Q: The target is bacterial small ribosomal subunit protein uS9: MIQESVATGRRKQAVSSVRLRSGNGKIDVNGKTLEQYFPLEVQRATILAPLRMLGDVNSFDLIIRVSGGGVQGQVIATRLGLARAVLQEKEDMKQELKAQGFLTRDPRKKERKKYGRKKARKSFQFSKR

The starting antibody Fv, numbered sequentially along each chain, is: VH: EVQLVQSGAEVKKPGESLKISCKGSGYTFTHSNIGWVRQMPGKGLEWMGYIILNIDLTRYSEKFKVQVTISADKSISTAYLQWSSLKASDTAMYYCARGGNVDTGITAMDVWGQGTLVTVSS VL: DIVMTQTPLSLSVTPGQPASISCRSSQSLLDVLGLQQLHWYLQKPGQSPQLLIYEASNRFSGVPDRFSGSGSGTDFTLKISRVEAEDVGVYYCMQSLKPIRTFGQGTKVEIK

In silico complex, binder last:
Amino acid sequence: MIQESVATGRRKQAVSSVRLRSGNGKIDVNGKTLEQYFPLEVQRATILAPLRMLGDVNSFDLIIRVSGGGVQGQVIATRLGLARAVLQEKEDMKQELKAQGFLTRDPRKKERKKYGRKKARKSFQFSKR
Amino acid sequence: EVQLVQSGAEVKKPGESLKISCKGSGYTFTHSNIGWVRQMPGKGLEWMGYIILNIDLTRYSEKFKVQVTISADKSISTAYLQWSSLKASDTAMYYCARGGNVDTGITAMDVWGQGTLVTVSS
Amino acid sequence: DIVMTQTPLSLSVTPGQPASISCRSSQSLLDVLGLQQLHWYLQKPGQSPQLLIYEASNRFSGVPDRFSGSGSGTDFTLKISRVEAEDVGVYYCMQSLKPIRTFGQGTKVEIK
């Protein structure tokens, strides 16, 4: 069964439409591969963070159409769009997505409230733990 | 202590059904995949499939796609592997293992169950 | 499916000597996050498999430093700097780049 979730994220002038479906890890950004469009590993890790909360990034295909703003704005807009698409697939993830700051346009306002700082460094990027 | 504990050994006849279990403890069960691995007597490891517990998504190796069903009961932190009609060729050791754990960030199967020996003979 | 090929399939080692096991994949195991999705497992006689090395080169918790992993792309190596009696067993490489995971055939390591 092919199911698709579509959501939009915005950051400053950047707008990103993210389509999420089960697949084999294929990611298209404006007709290019993720690496071609976002060449820095930190950019790609930032974008895919919400998808890592499902435990296996490679089980999904993404189609991303992004425009406007600068590259950093596009990265954050895309992360927000992806987080919203994940929420459509699994609504009970909402609290975790909010706690990680993935559902806000300015994640600095939200990140420090979740577990308290005492545990935030461990769960969602192995390189941090 | 993070553990996966599997149900006990089974002796069955061809044509019988079977459901074996894998219970996780010491971690948030839905934060990982549970995969199943077959090892036939004297042979290597074969990956059968997994379930992404957060979204109830199952994926199977093509070899096992119609042979088994992978499922879970999240309320008791338990994953299952089941056959509707066993064959003698299903005689093997079956392991469960967690992987893709969001708390560790590791996609490798880092915690393994002790195995369930399934013997199917007439 | 990604084919994983191990060499040698069997290895007999004098205690205290090094051992080296090769794993070759049918396609690159580098993911979009820059991680090599290649892992090494040991199955000691009568035991469940245990993780030794993840993402090509990271030792899992509790694994002695005589075990090391290296490689990238399609070619990977597990090395044991000084083989001990407790290292006997079958070593497997496994890829997690694709949802359908695959193991290598295994390399049996024995003490001679």

A: All structures and binding effects here are predictions, so experiments might show something different.

Q: The first step mutates L:tyrosine 54 to phenylalanine, in the light-chain framework. What happens?

A: L:Tyr54 has no consistent contact with the target, and predicted affinity stays about the same. Phenylalanine finds no steady partner either, which suggests the hydroxyl matters little, although the pose shifts and heavy-chain H:Val102 leaves target Met53. The starting design remains the baseline.

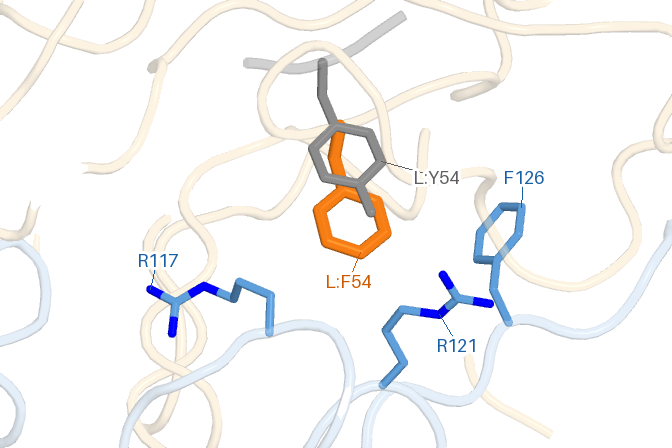
L:tyrosine 54 to phenylalanine, with the old side chain in gray, the new one in orange, and target Arg117, Arg121 and Phe126 in blue. Each close-up shows one of several predicted models, with close polar atoms joined by dashes; the text goes by what most predictions agree on, which may be fewer bonds.

Q: What about L:leucine 97 to threonine, in CDR-L3?

A: The leucine's backbone hydrogen-bonds to target Asn58. With threonine, predicted affinity increases, making this the baseline. L:Thr97 only grazes Asn58, but L:Asp31 now packs against and hydrogen-bonds to that residue, and H:Ile55 meets target Ile2. Light-chain contacts with target Leu34, Arg44 and Ala45 are lost. Any benefit probably comes from this rearrangement, since threonine itself touches so little.

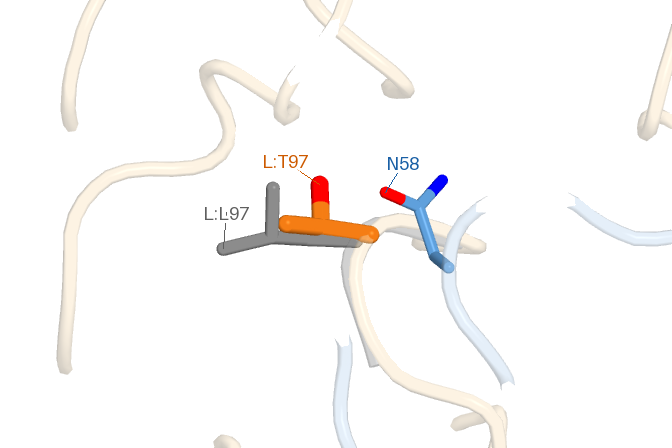
L:leucine 97 to threonine, beside target Asn58.

Q: How does L:glutamine 37 to leucine fare together with L:threonine 97 to arginine?

A: L:Gln37, in CDR-L1, has no stable target contact, and L:Thr97 has only its light touch on Asn58. The pair is predicted to stabilize the complex, and both mutations carry forward. L:Arg97 hydrogen-bonds to target Asn58, which L:Leu37 just brushes. H:Arg59 gains a hydrogen bond to the backbone of target Ser59, and L:Val32 recovers target Leu34 and Arg44, while the contacts gained in the previous step disappear. Arginine's reach may help, but neither mutation can be credited alone.

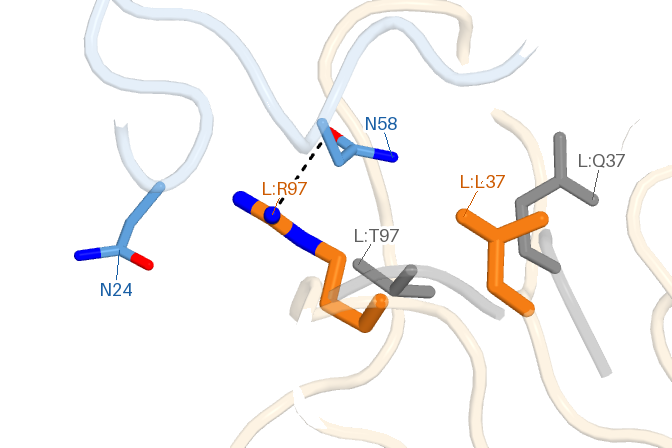
L:threonine 97 to arginine and L:glutamine 37 to leucine, with target Asn24 and Asn58.

Q: And L:arginine 101 to tyrosine?

A: This CDR-L3 arginine forms a salt bridge with target Asp56. The modelled interaction gets much weaker, so arginine stays. Tyrosine still hydrogen-bonds to Asp56, but the pose moves and L:Pro99 loses its packing on target Asn24 and Asn58. A neutral hydroxyl seems a poor substitute for a positive charge facing this carboxylate.

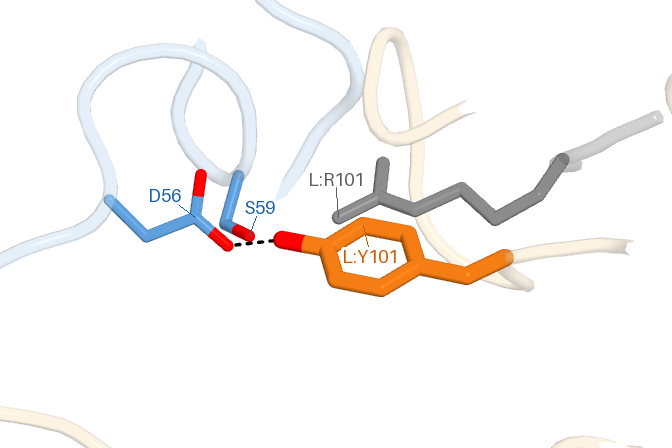
L:arginine 101 to tyrosine, with target Asp56 and Ser59.

Q: In the same loop, what does L:proline 99 to arginine do?

A: The proline rests against target Asn24, Asn58 and Ser59. Predicted affinity decreases sharply, and the mutation is dropped. The variant cannot be placed reliably on the target, so no new contacts can explain the result. Plausibly, the compact, rigid ring holds the loop in a shape that a long, flexible arginine cannot maintain.

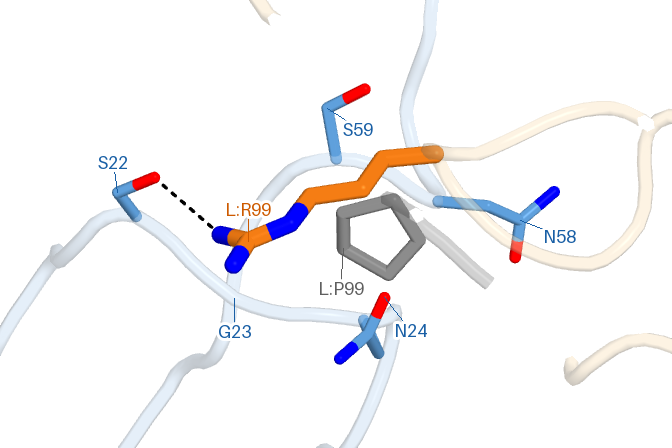
L:proline 99 to arginine, with target residues including Asn24, Asn58 and Ser59.

Q: What follows from L:leucine 33 to tyrosine, in CDR-L1?

A: The leucine lies against a helical stretch of the target, touching Arg44, Ala45, Leu48 and Arg52. Tyrosine is predicted to destabilize the complex greatly and is not kept. It packs with target Leu48, Arg52 and Val57 and hydrogen-bonds to the Leu48 backbone, but the binder shifts and L:Val32 loses target Leu34 and Arg44. The ring may be too large to fit without displacing its neighbour.

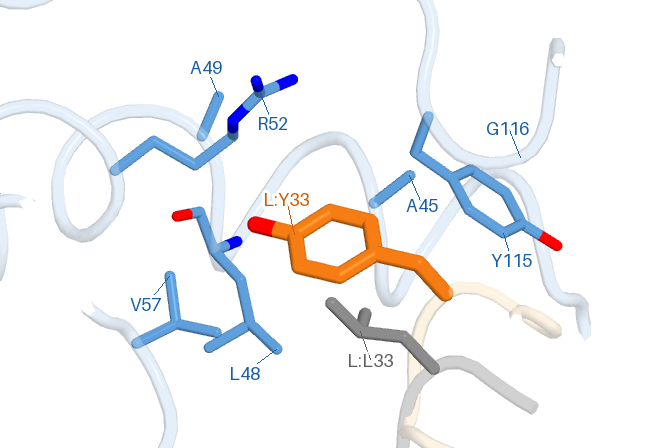
L:leucine 33 to tyrosine, with target residues including Ala45, Leu48, Arg52 and Val57.

Q: On the heavy chain, what about H:asparagine 54 to arginine?

A: This CDR-H2 asparagine hydrogen-bonds to the backbone of target Met53, and its own backbone bonds to target Lys90. The modelled interaction gets much stronger, and the variant becomes the baseline. H:Arg54 forms salt bridges with target Asp92 and Glu96 while packing against Leu54 and Met93. L:Arg97 also adds a backbone hydrogen bond to target Asn58. Arginine probably suits this patch because its hydrocarbon stem covers nonpolar residues while its charged tip reaches the acidic ones.

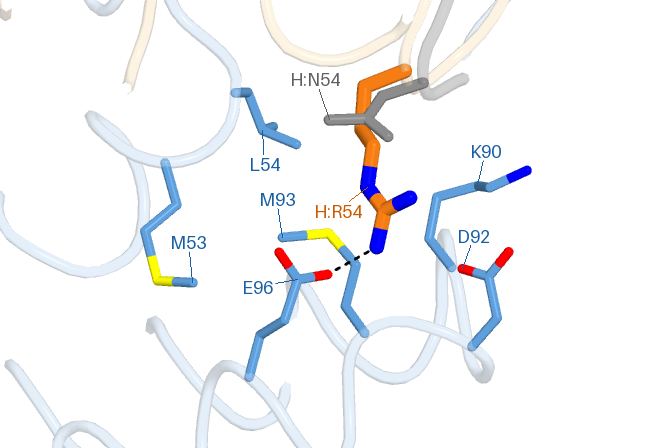
H:asparagine 54 to arginine, with target residues including Leu54, Asp92, Met93 and Glu96.

Q: And from there, H:arginine 54 to serine?

A: The arginine holds the salt bridges and packing just described. Replacing it brings a large decrease in predicted affinity, so it stays. In an altered pose, serine touches target Leu87 and makes hydrogen bonds involving Val86 and Gln88, while contacts with target Ser22, Glu35 and Arg44 are lost elsewhere. Like asparagine, serine presumably lacks the length and charge to engage the acidic pair.

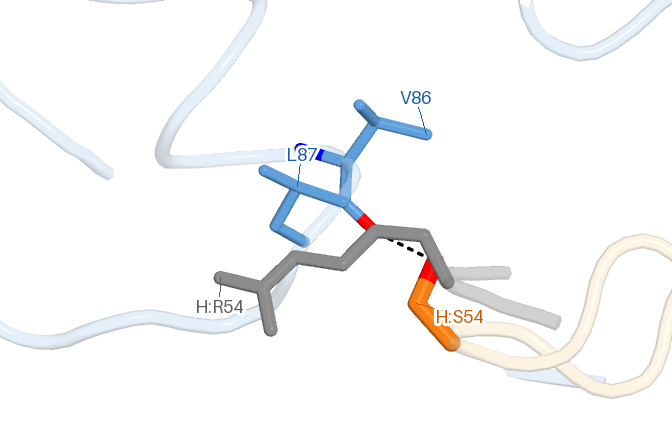
H:arginine 54 to serine, with target Val86 and Leu87 and the old binder overlaid on the new pose.

Q: What does H:glycine 100 to tyrosine do in CDR-H3?

A: The glycine only skims target Gly55. Predicted affinity is essentially unchanged, and the baseline holds. Tyrosine packs against target Gly55 and Asp56 and hydrogen-bonds to the Arg52 backbone, while H:Arg54 gains a backbone bond to target Lys90. However, H:Tyr50 loses its hydrogen bond to Asp56, and light-chain packing on target Arg44 and Ser59 goes too. The gains and losses may cancel.

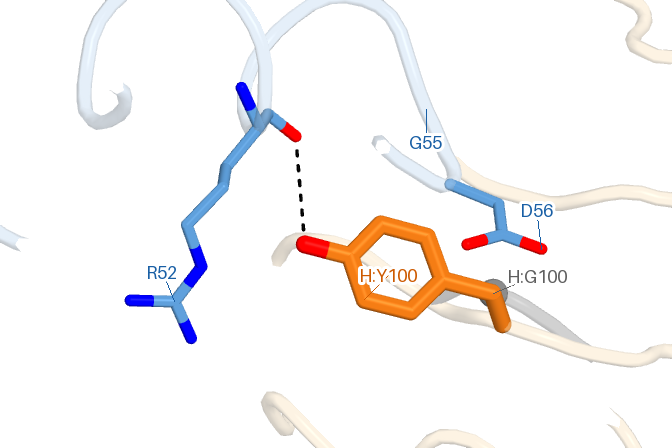
H:glycine 100 to tyrosine, with target Arg52, Gly55 and Asp56.

Q: How about H:valine 102 to alanine with L:leucine 33 to serine?

A: The valine, in CDR-H3, touches target Met53, and the leucine covers target Arg44, Ala45, Leu48 and Arg52. The modelled interaction gets weaker, and neither mutation is retained. Alanine still reaches Met53, whereas serine trades the leucine's packing for a hydrogen bond to Arg52. A backbone bond forms between H:Arg54 and target Lys90, and another breaks between L:Arg97 and target Asn58. Lost nonpolar coverage of the helix is a likely cause, though the two mutations are not separated.

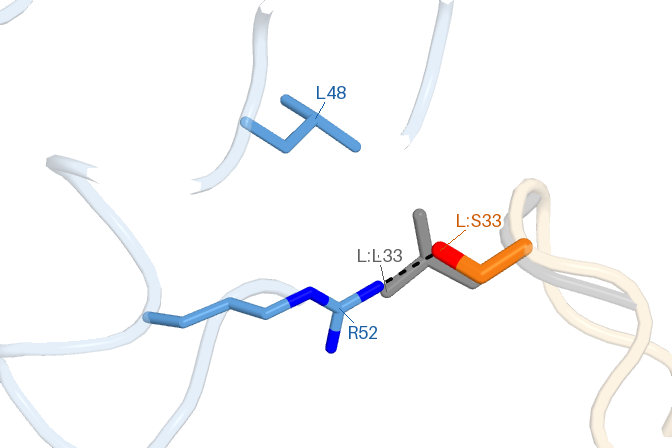
L:leucine 33 to serine, with target Leu48 and Arg52 and the old binder superimposed on the new pose.

Q: What happens with H:isoleucine 52 to histidine plus H:isoleucine 55 to tryptophan?

A: Both sit in CDR-H2. H:Ile52 lightly touches target Leu54, Asp56, Ser59 and Phe60, and H:Ile55 leans on Phe60 and Lys90. The complex is predicted to be about as stable as before, so both isoleucines remain. Histidine packs against target Leu54 and hydrogen-bonds to its backbone and that of Gly55. Tryptophan spreads over target Leu20, Leu54, Phe60, Val86, Glu89 and Lys90. H:Lys74 also no longer sits near the like-charged Lys90, though L:Leu33 loses target Arg44. The contacts do not explain why so much added packing brings no gain.

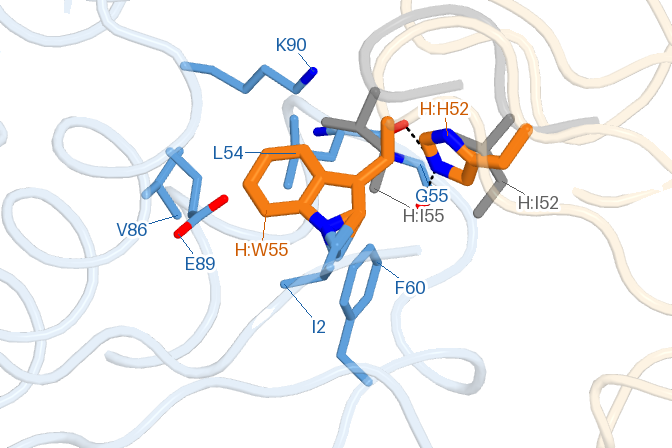
H:isoleucine 55 to tryptophan and H:isoleucine 52 to histidine, with target residues including Leu54, Gly55, Phe60 and Lys90.

Q: And L:aspartate 31 to asparagine?

A: In the baseline, this CDR-L1 aspartate makes only glancing contact with target Asn58. The modelled interaction holds level, and the mutation is set aside. Asparagine is just as peripheral, although L:Arg97 loses a hydrogen bond to Asn58. The negative charge appears dispensable here.

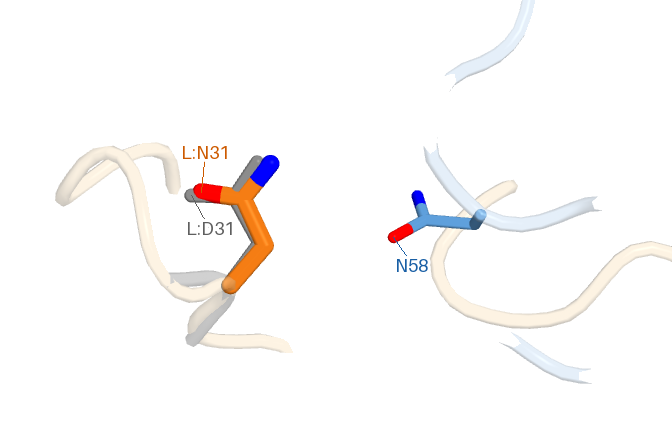
L:aspartate 31 to asparagine, beside target Asn58.

Q: What about L:serine 96 to glutamine with L:lysine 98 to serine?

A: These CDR-L3 residues brush target Asn58 and Asn24, respectively. Predicted affinity hardly moves, leaving the baseline in place. Glutamine still only grazes Asn58, and the new serine has no lasting contact. L:Leu33 slips off target Arg44, and L:Arg97 loses its backbone bond to Asn58. Both mutated side chains probably contribute little to the interface.

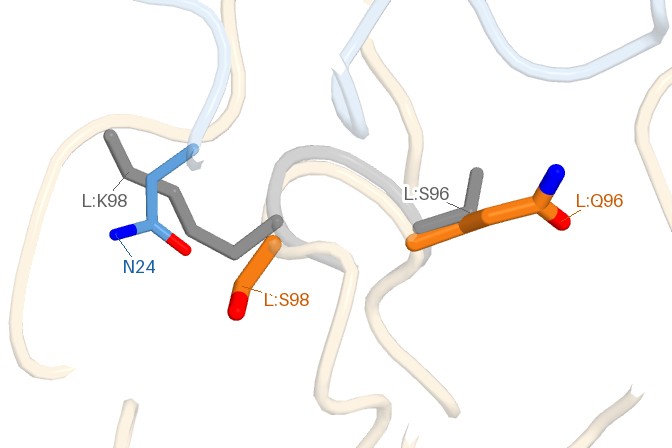
L:serine 96 to glutamine and L:lysine 98 to serine, with target Asn24.

Q: How does L:valine 32 to tryptophan fare?

A: This CDR-L1 valine sits against target Leu34 and Glu35, with a backbone hydrogen bond to Arg44. There is no clear change in predicted affinity, so valine stays. Tryptophan keeps Leu34 and the backbone bond, gives up Glu35, and adds target Gly25, Ile27, Leu48, Val57 and Asn58. The site seems to accommodate bulk without rewarding it.

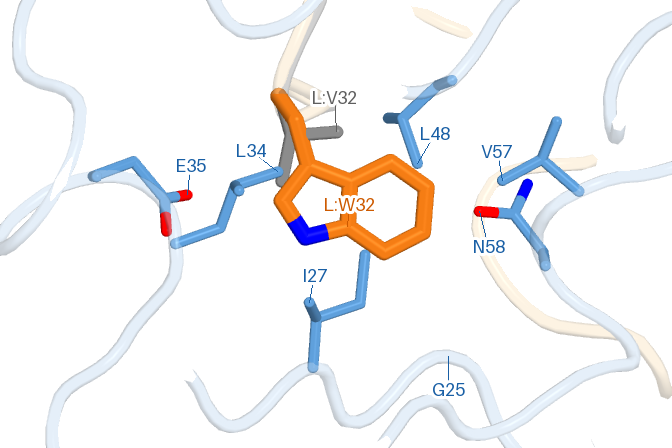
L:valine 32 to tryptophan, with target residues including Ile27, Leu34, Glu35 and Leu48 and the old binder overlaid on the new pose.

Q: Which design ranks best overall?

A: It combines L:glutamine 37 to leucine, L:leucine 97 to arginine and H:asparagine 54 to arginine. Predicted affinity increases greatly over the start, and the interface is modelled with confidence. Its sequence is: VH: EVQLVQSGAEVKKPGESLKISCKGSGYTFTHSNIGWVRQMPGKGLEWMGYIILRIDLTRYSEKFKVQVTISADKSISTAYLQWSSLKASDTAMYYCARGGNVDTGITAMDVWGQGTLVTVSS VL: DIVMTQTPLSLSVTPGQPASISCRSSQSLLDVLGLQLLHWYLQKPGQSPQLLIYEASNRFSGVPDRFSGSGSGTDFTLKISRVEAEDVGVYYCMQSRKPIRTFGQGTKVEIK

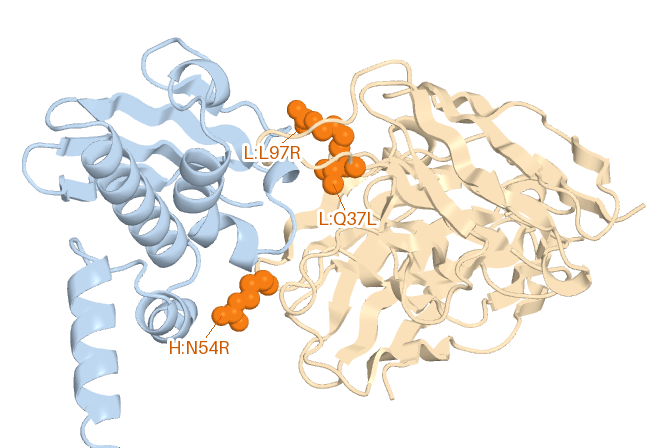
The whole final complex, with the target in pale blue, the binder in pale orange and the side chains that differ from the start as orange spheres.

Q: What does this target want from a binder?

A: The predictions favor long, positive side chains facing its acidic residues: H:Arg54 at target Asp92 and Glu96, and L:Arg101 at Asp56. They also favor compact L:Pro99 against the target's loops and medium-sized, nonpolar L:Leu33 against its helix. Hydrogen bonds from H:Tyr50, H:Arg59 and L:Arg97 engage target Asp56, Ser59, Asn24 and Asn58, although L:Arg97 shows its benefit only alongside L:Leu37.

They argue against neutral replacements for the salt-bridging arginines, a long charged residue in place of L:Pro99, and tyrosine, or possibly a small polar residue, in place of L:Leu33. Larger aromatics at H:Ile55, H:Gly100 or L:Val32 touch more of the target, but those variants gain no predicted affinity, so extra contact alone is a poor guide.